A minibinder for the redox-sensing repressor Rex

Our target was Rex, a bacterial transcriptional repressor that senses the balance between NADH and NAD+. The site was mostly helical, with some strand and loop, and mixed hydrophobic side chains with polar and charged ones.

The target sequence: MGRHKVQNTPAIRRMPTYLHKLMLMHADGEQFASTSRLADYINLDPIIVRKDFELTGLKGFPGVGYKTKDLIEAIRRFLGWNVPRRACLLGAGSLGNALLGYEEFAEYGMVITDVFDADPKKIGTKVHGYPIQDVRRLPEAVKKSKPQLAIICVSSDAAQTVVDELIDCGVKAFWNFANICLKVPPDVVVQREVIAGGFALLSMKLKKHSSLLGME

The starting binder, 90 residues long: PTVEEMREDLKKQLRRLRRKADALLQAKKDFFDHLKWLEENQDSMSPEEQERAQKRRARLFKDVFNARNLANIQLDALEDKMAALLEAKS

Every structure and every change in binding described here was computed, and none was measured. A script made each mutant from the best design so far, which I will call the incumbent. Replacements were always in the binder, and the residues they touched belonged to Rex.

The first mutant changed phenylalanine 32 to leucine, in helix 1. The starting binder could not be placed reliably on Rex, so the phenylalanine had no known partners. Computed binding stayed level. The placement remained uncertain, and the start remained the incumbent.

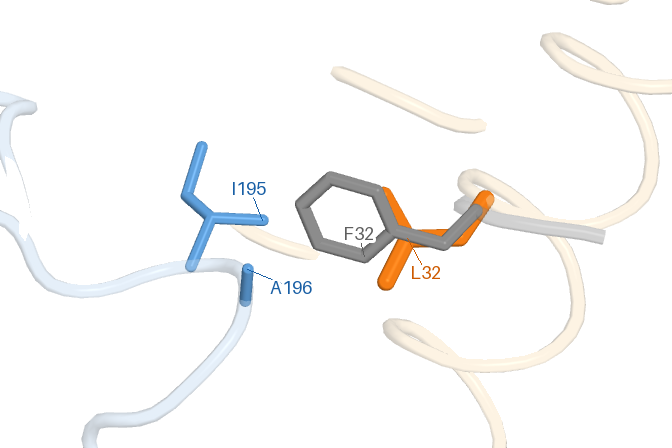
Phenylalanine 32 to leucine, with the old side chain gray, the new one orange, and target residues Ile195 and Ala196 blue. Each close-up shows one of several predicted models, with close polar atoms joined by dashes; the description keeps to bonds found in a majority of the models.

Next came lysine 62 to glycine, in helix 2, again with no trustworthy contacts beforehand. Computed binding went up sharply, and this mutant became the incumbent. The glycine just grazed target Tyr102, so the gain probably came from removing a long, charged side chain that had kept the helix from settling.

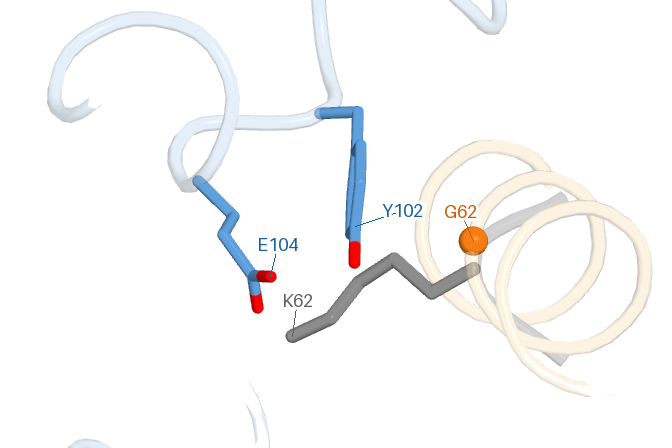
Lysine 62 to glycine, near target Tyr102 and Glu104.

Alanine 21 to isoleucine enlarged a helix 1 residue resting on target Phe199 and Leu202. It was predicted to be tolerated, without gain, and was not kept. Isoleucine also reached Leu206, suggesting that this hydrophobic patch had room for more bulk but little need of it.

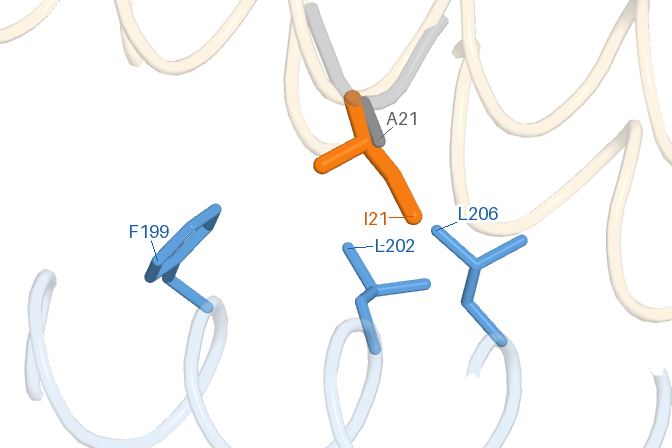
Alanine 21 to isoleucine, with target Phe199, Leu202 and Leu206.

Glycine 62 to isoleucine revisited the residue that grazed target Tyr102. This was computed to be unfavorable. Isoleucine pressed against Tyr102, while the binder's Phe61 lost Tyr102 and Phe105, although its Phe65 gained contacts. Like lysine, isoleucine may have been too large to let the helix sit close.

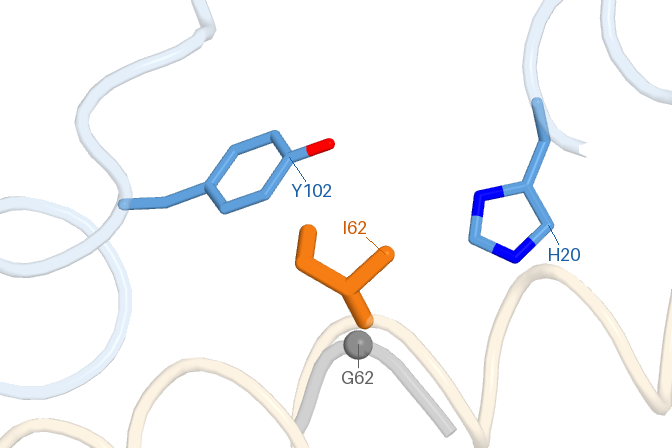
Glycine 62 to isoleucine, with target His20 and Tyr102.

A double mutant combined lysine 11 to arginine, in helix 1, with glutamine 74 to methionine, in helix 2. The lysine had leaned on target Met215, and the glutamine had brushed Ile42 and Asn43. Computed binding hardly moved, and the incumbent stood. Arginine added a hydrogen bond to the Leu213 backbone and methionine lay against Asn43, but losses elsewhere perhaps offset these gains.

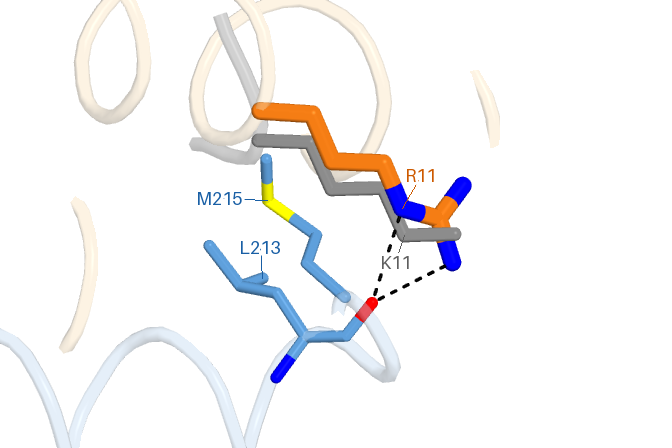
Lysine 11 to arginine, with target Leu213 and Met215.

Another pair was arginine 18 to valine, in helix 1, and alanine 58 to isoleucine, in helix 2. The arginine had hydrogen-bonded to target Ser210, and the alanine had sat against Gly101. Together they were predicted to destabilize the complex. Isoleucine reached Tyr102 as well, but valine found no lasting partner, and binder Glu79 let go of His209. Either lost hydrogen bonds or crowding could have been responsible.

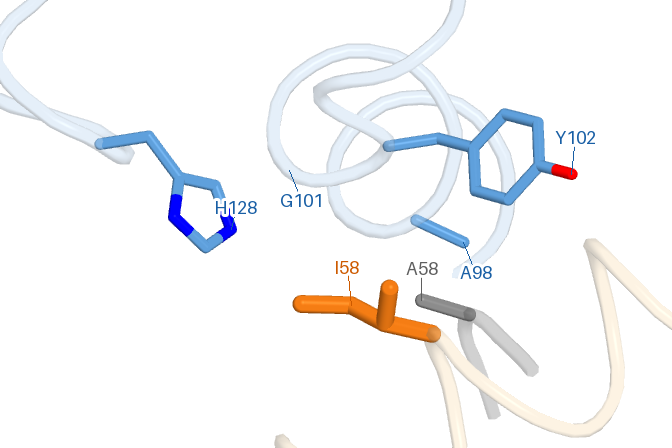
Alanine 58 to isoleucine, with target Ala98, Gly101, Tyr102 and His128.

Further along helix 2, alanine 77 to tyrosine altered a residue that scarcely reached target Leu44. The replacement was predicted to be advantageous and was carried forward. The ring lay against Leu44 and Ile48, and binder Lys20 gained a hydrogen bond to the Ile42 backbone. Tyrosine likely covered hydrophobic surface that alanine had left exposed.

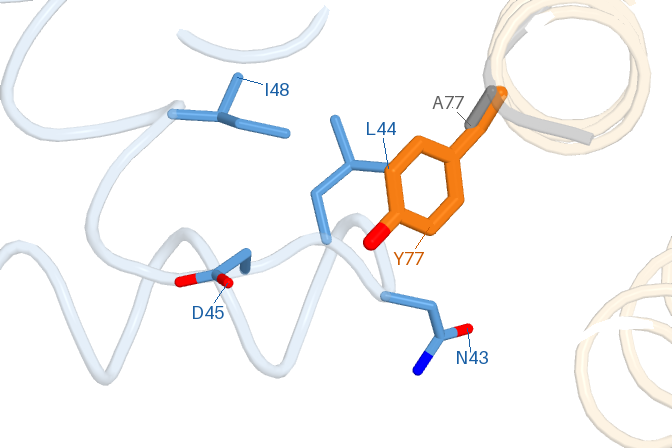
Alanine 77 to tyrosine, with target Asn43, Leu44, Asp45 and Ile48.

One turn back, isoleucine 73 to valine trimmed a side chain touching target Arg14, Thr17, Ile42 and Leu44. The effect was computed to be neutral, so isoleucine stayed. Valine kept only Arg14 and Leu44, which suggested that the other contacts contributed little.

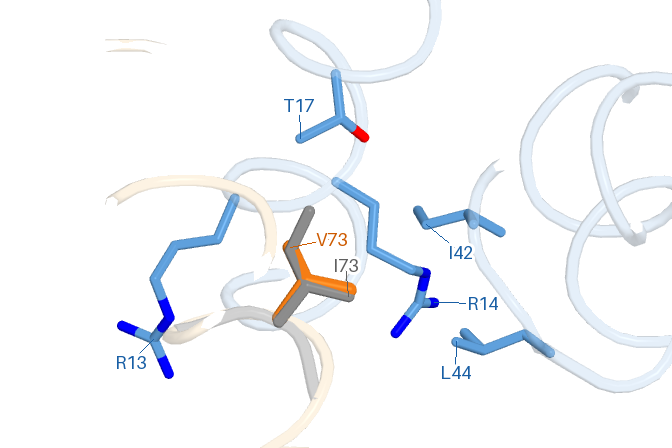
Isoleucine 73 to valine, with target Arg14, Thr17, Ile42 and Leu44.

Phenylalanine 61 to leucine changed a helix 2 residue nestled among target Leu95, Ala98, Leu99, Tyr102, Phe105 and Phe177. Computed binding went down. Leucine no longer reached Leu95 or either phenylalanine, and binder Asn66 lost its hydrogen bond to His20. A flat aromatic ring presumably filled this pocket better.

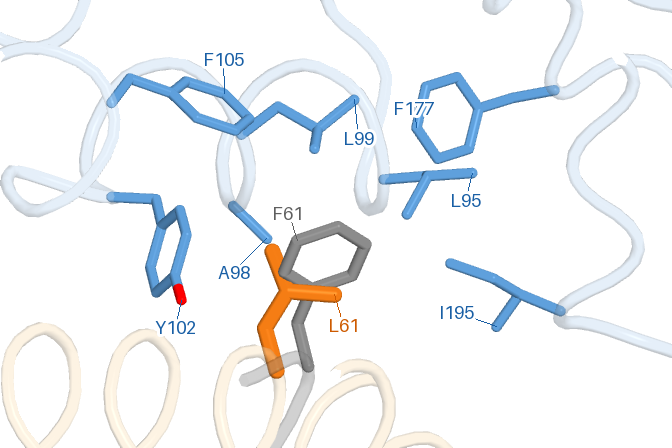
Phenylalanine 61 to leucine, with target Leu95, Tyr102, Phe105 and Phe177.

Back in helix 1, leucine 25 to glycine removed a side chain lying on target Phe199. Predicted binding was essentially unchanged, and the incumbent held. Glycine barely met the ring, so this contact seemed dispensable, though new packing between binder Lys28 and target Ile195 may have compensated.

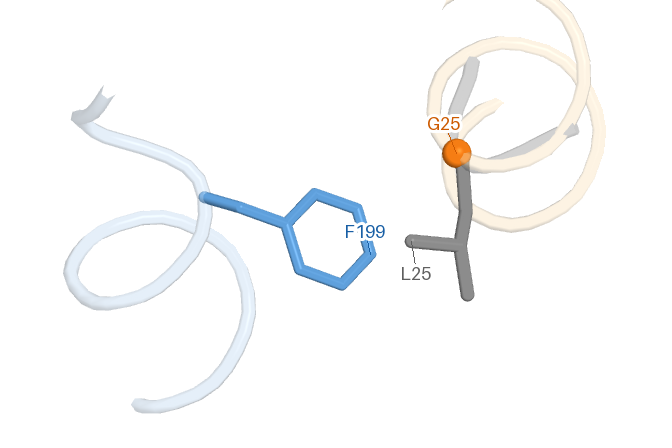
Leucine 25 to glycine, beside target Phe199.

Next door, leucine 24 to aspartate altered another partner of target Phe199. This replacement was predicted to be damaging. Aspartate only skimmed Phe199 and Leu202, and binder Lys28 lost its hydrogen bond to the Gly197 backbone. A carboxylate is costly to take out of water, and this oily patch probably offered nothing in return.

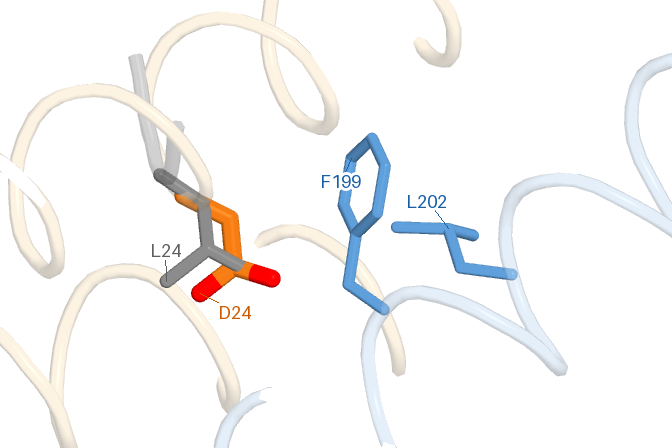
Leucine 24 to aspartate, with target Phe199 and Leu202.

Arginine 16 to isoleucine, in helix 1, was then paired with isoleucine 73 to valine. The arginine had rested on target Asn43, and the isoleucine on Arg14, Thr17, Ile42 and Leu44. Computed binding was much the same, and neither was adopted. Position 16 still touched Asn43, while valine again shed Thr17 and Ile42. Binder Gln13 and Gln74 took over from Lys20 in hydrogen bonding to Asn43, perhaps an even trade.

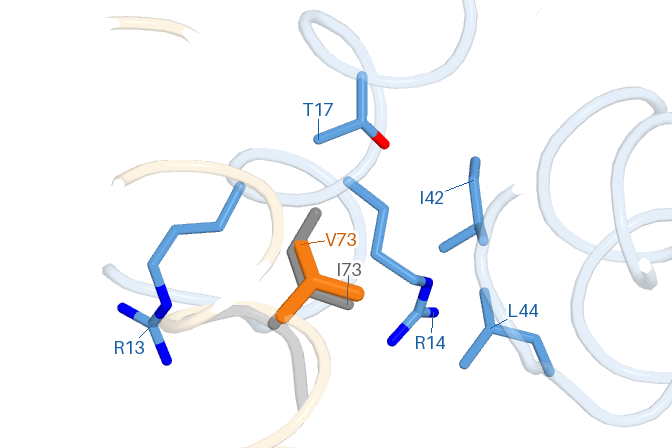
Isoleucine 73 to valine in the double mutant, with target Arg14, Thr17, Ile42 and Leu44.

Leucine 35 to alanine, in helix 1, came with arginine 68 to lysine, in helix 2. The leucine had touched target Ser94, and the arginine had formed a salt bridge with Glu193. The pair was predicted to stabilize the complex, and both entered the incumbent. Alanine drew back from Ser94, while lysine kept the salt bridge and also lay against Ile195. Relief of crowding or the added packing may have helped, but neither replacement was tried alone.

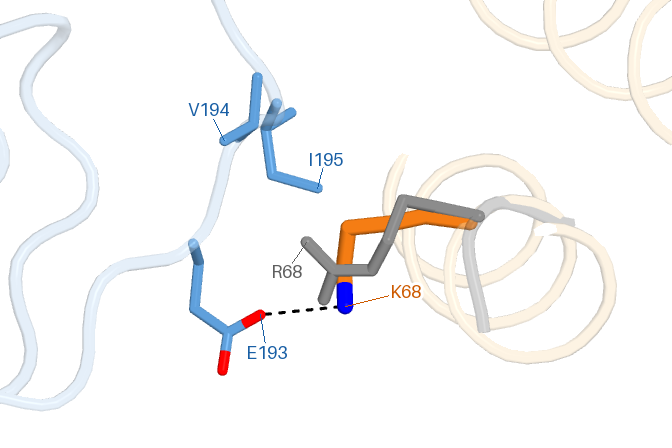
Arginine 68 to lysine, with target Glu193, Val194 and Ile195.

Arginine 16 to threonine returned to the residue resting on target Asn43. It was computed to make little difference and was set aside. Threonine hardly reached Asn43, whose hydrogen bonding again passed to binder Gln13 and Gln74. That target loop apparently accepted several arrangements.

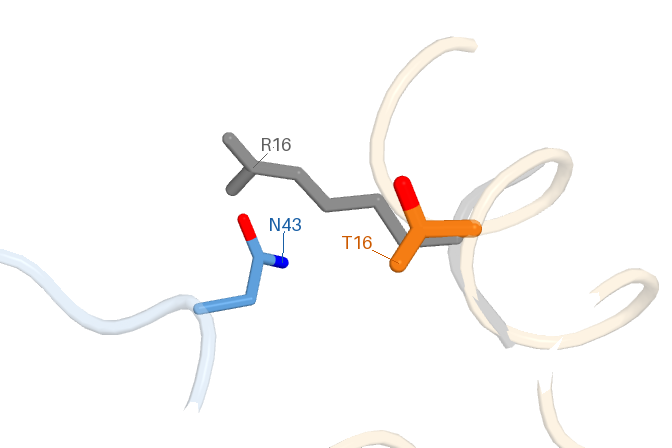
Arginine 16 to threonine, beside target Asn43.

Phenylalanine 61 to tryptophan enlarged the ring in the pocket around target Tyr102, Phe105 and Phe177. The result was computed to be unfavorable. Tryptophan kept all the same partners, so the local contacts did not explain it. Far away, binder Arg7, Arg15 and Arg18 lost contacts with target Leu213 or Met215, possibly because the larger ring shifted the whole binder.

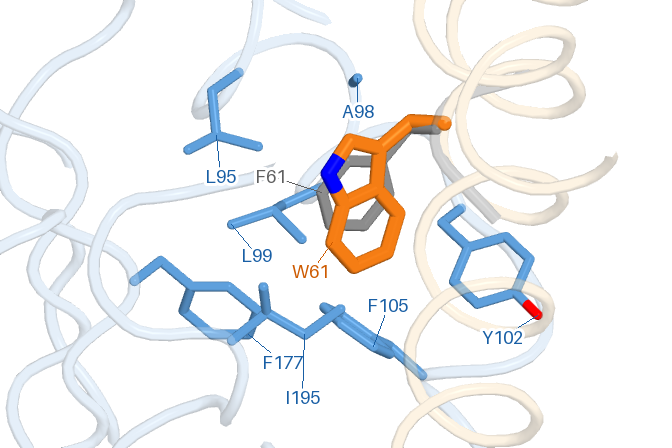
Phenylalanine 61 to tryptophan, with target Leu95, Tyr102, Phe105 and Phe177.

Asparagine 69 to serine shortened a helix 2 residue in faint contact with target Thr17. Here computed binding went down. Serine kept that light touch, but binder Asn66 lost hydrogen bonds to His20 and Tyr102 while gaining one to Tyr41, and binder Lys68 traded packing on Ile195 for a bond to the Val194 backbone. The asparagine may have been positioning its neighbors.

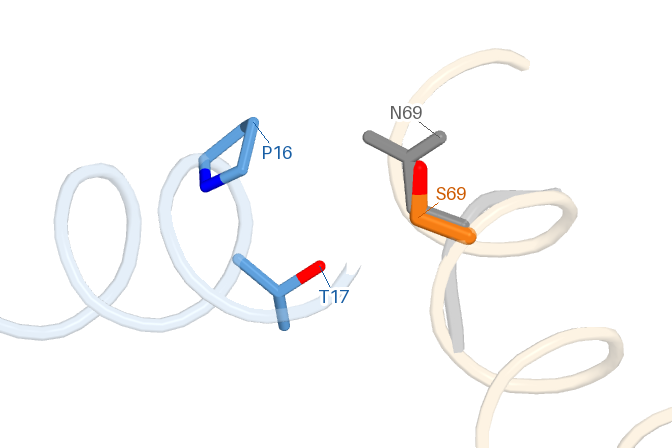
Asparagine 69 to serine, with target Pro16 and Thr17.

Leucine 14 to isoleucine reshaped a helix 1 side chain set among target His209, Ser210, Leu213 and Met215. It was predicted to be tolerated but no better, so leucine remained. Isoleucine kept all but Ser210, and its similar size and hydrophobicity probably sufficed.

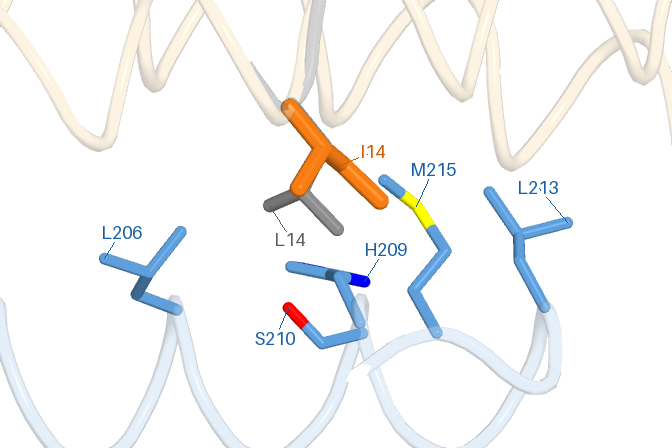
Leucine 14 to isoleucine, with target His209, Ser210, Leu213 and Met215.

Lysine 11 to serine shortened the residue leaning on target Met215. Computed binding held steady, and the incumbent was retained. Serine still touched Met215. Since arginine had also been tolerated here, neither length nor charge seemed to matter much.

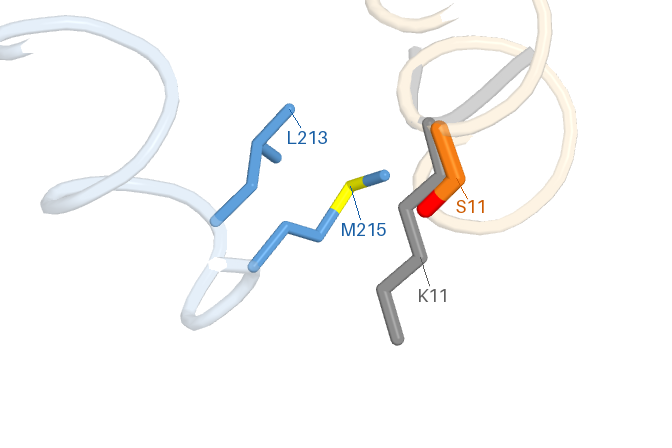
Lysine 11 to serine, with target Leu213 and Met215.

The best design in the series therefore carried lysine 62 to glycine, alanine 77 to tyrosine, leucine 35 to alanine and arginine 68 to lysine. Its predicted binding was far better than that of the start, and its interface was modelled with confidence.

Its sequence: PTVEEMREDLKKQLRRLRRKADALLQAKKDFFDHAKWLEENQDSMSPEEQERAQKRRARLFGDVFNAKNLANIQLDYLEDKMAALLEAKS

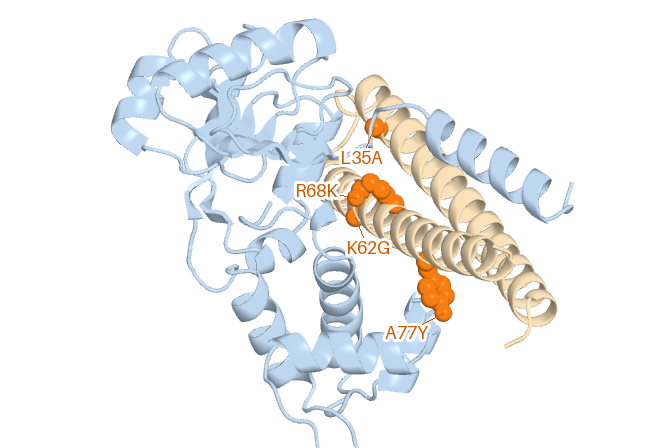
The final complex, with Rex pale blue, the binder pale orange, and side chains that differ from the start as orange spheres.

So what did Rex want from a binder? Along helix 2, the predictions favored phenylalanine at 61 for the hydrophobic pocket, glycine at 62 beside target Tyr102, and tyrosine at 77 over target Leu44 and Ile48. They also favored asparagine at 69, with binder Asn66 bonded to target His20 and Tyr102, and lysine at 68 facing target Glu193, at least when accompanied by alanine at 35. Along helix 1, they favored a hydrophobic residue at 24 against target Phe199, while positions 11, 14, 16, 21 and 25 accepted the alternatives tried, as did 73 on helix 2.

The things to avoid, by the same predictions, were bulk at 62, a smaller or larger side chain at 61, a negative charge at 24, serine at 69, and valine at 18 combined with isoleucine at 58.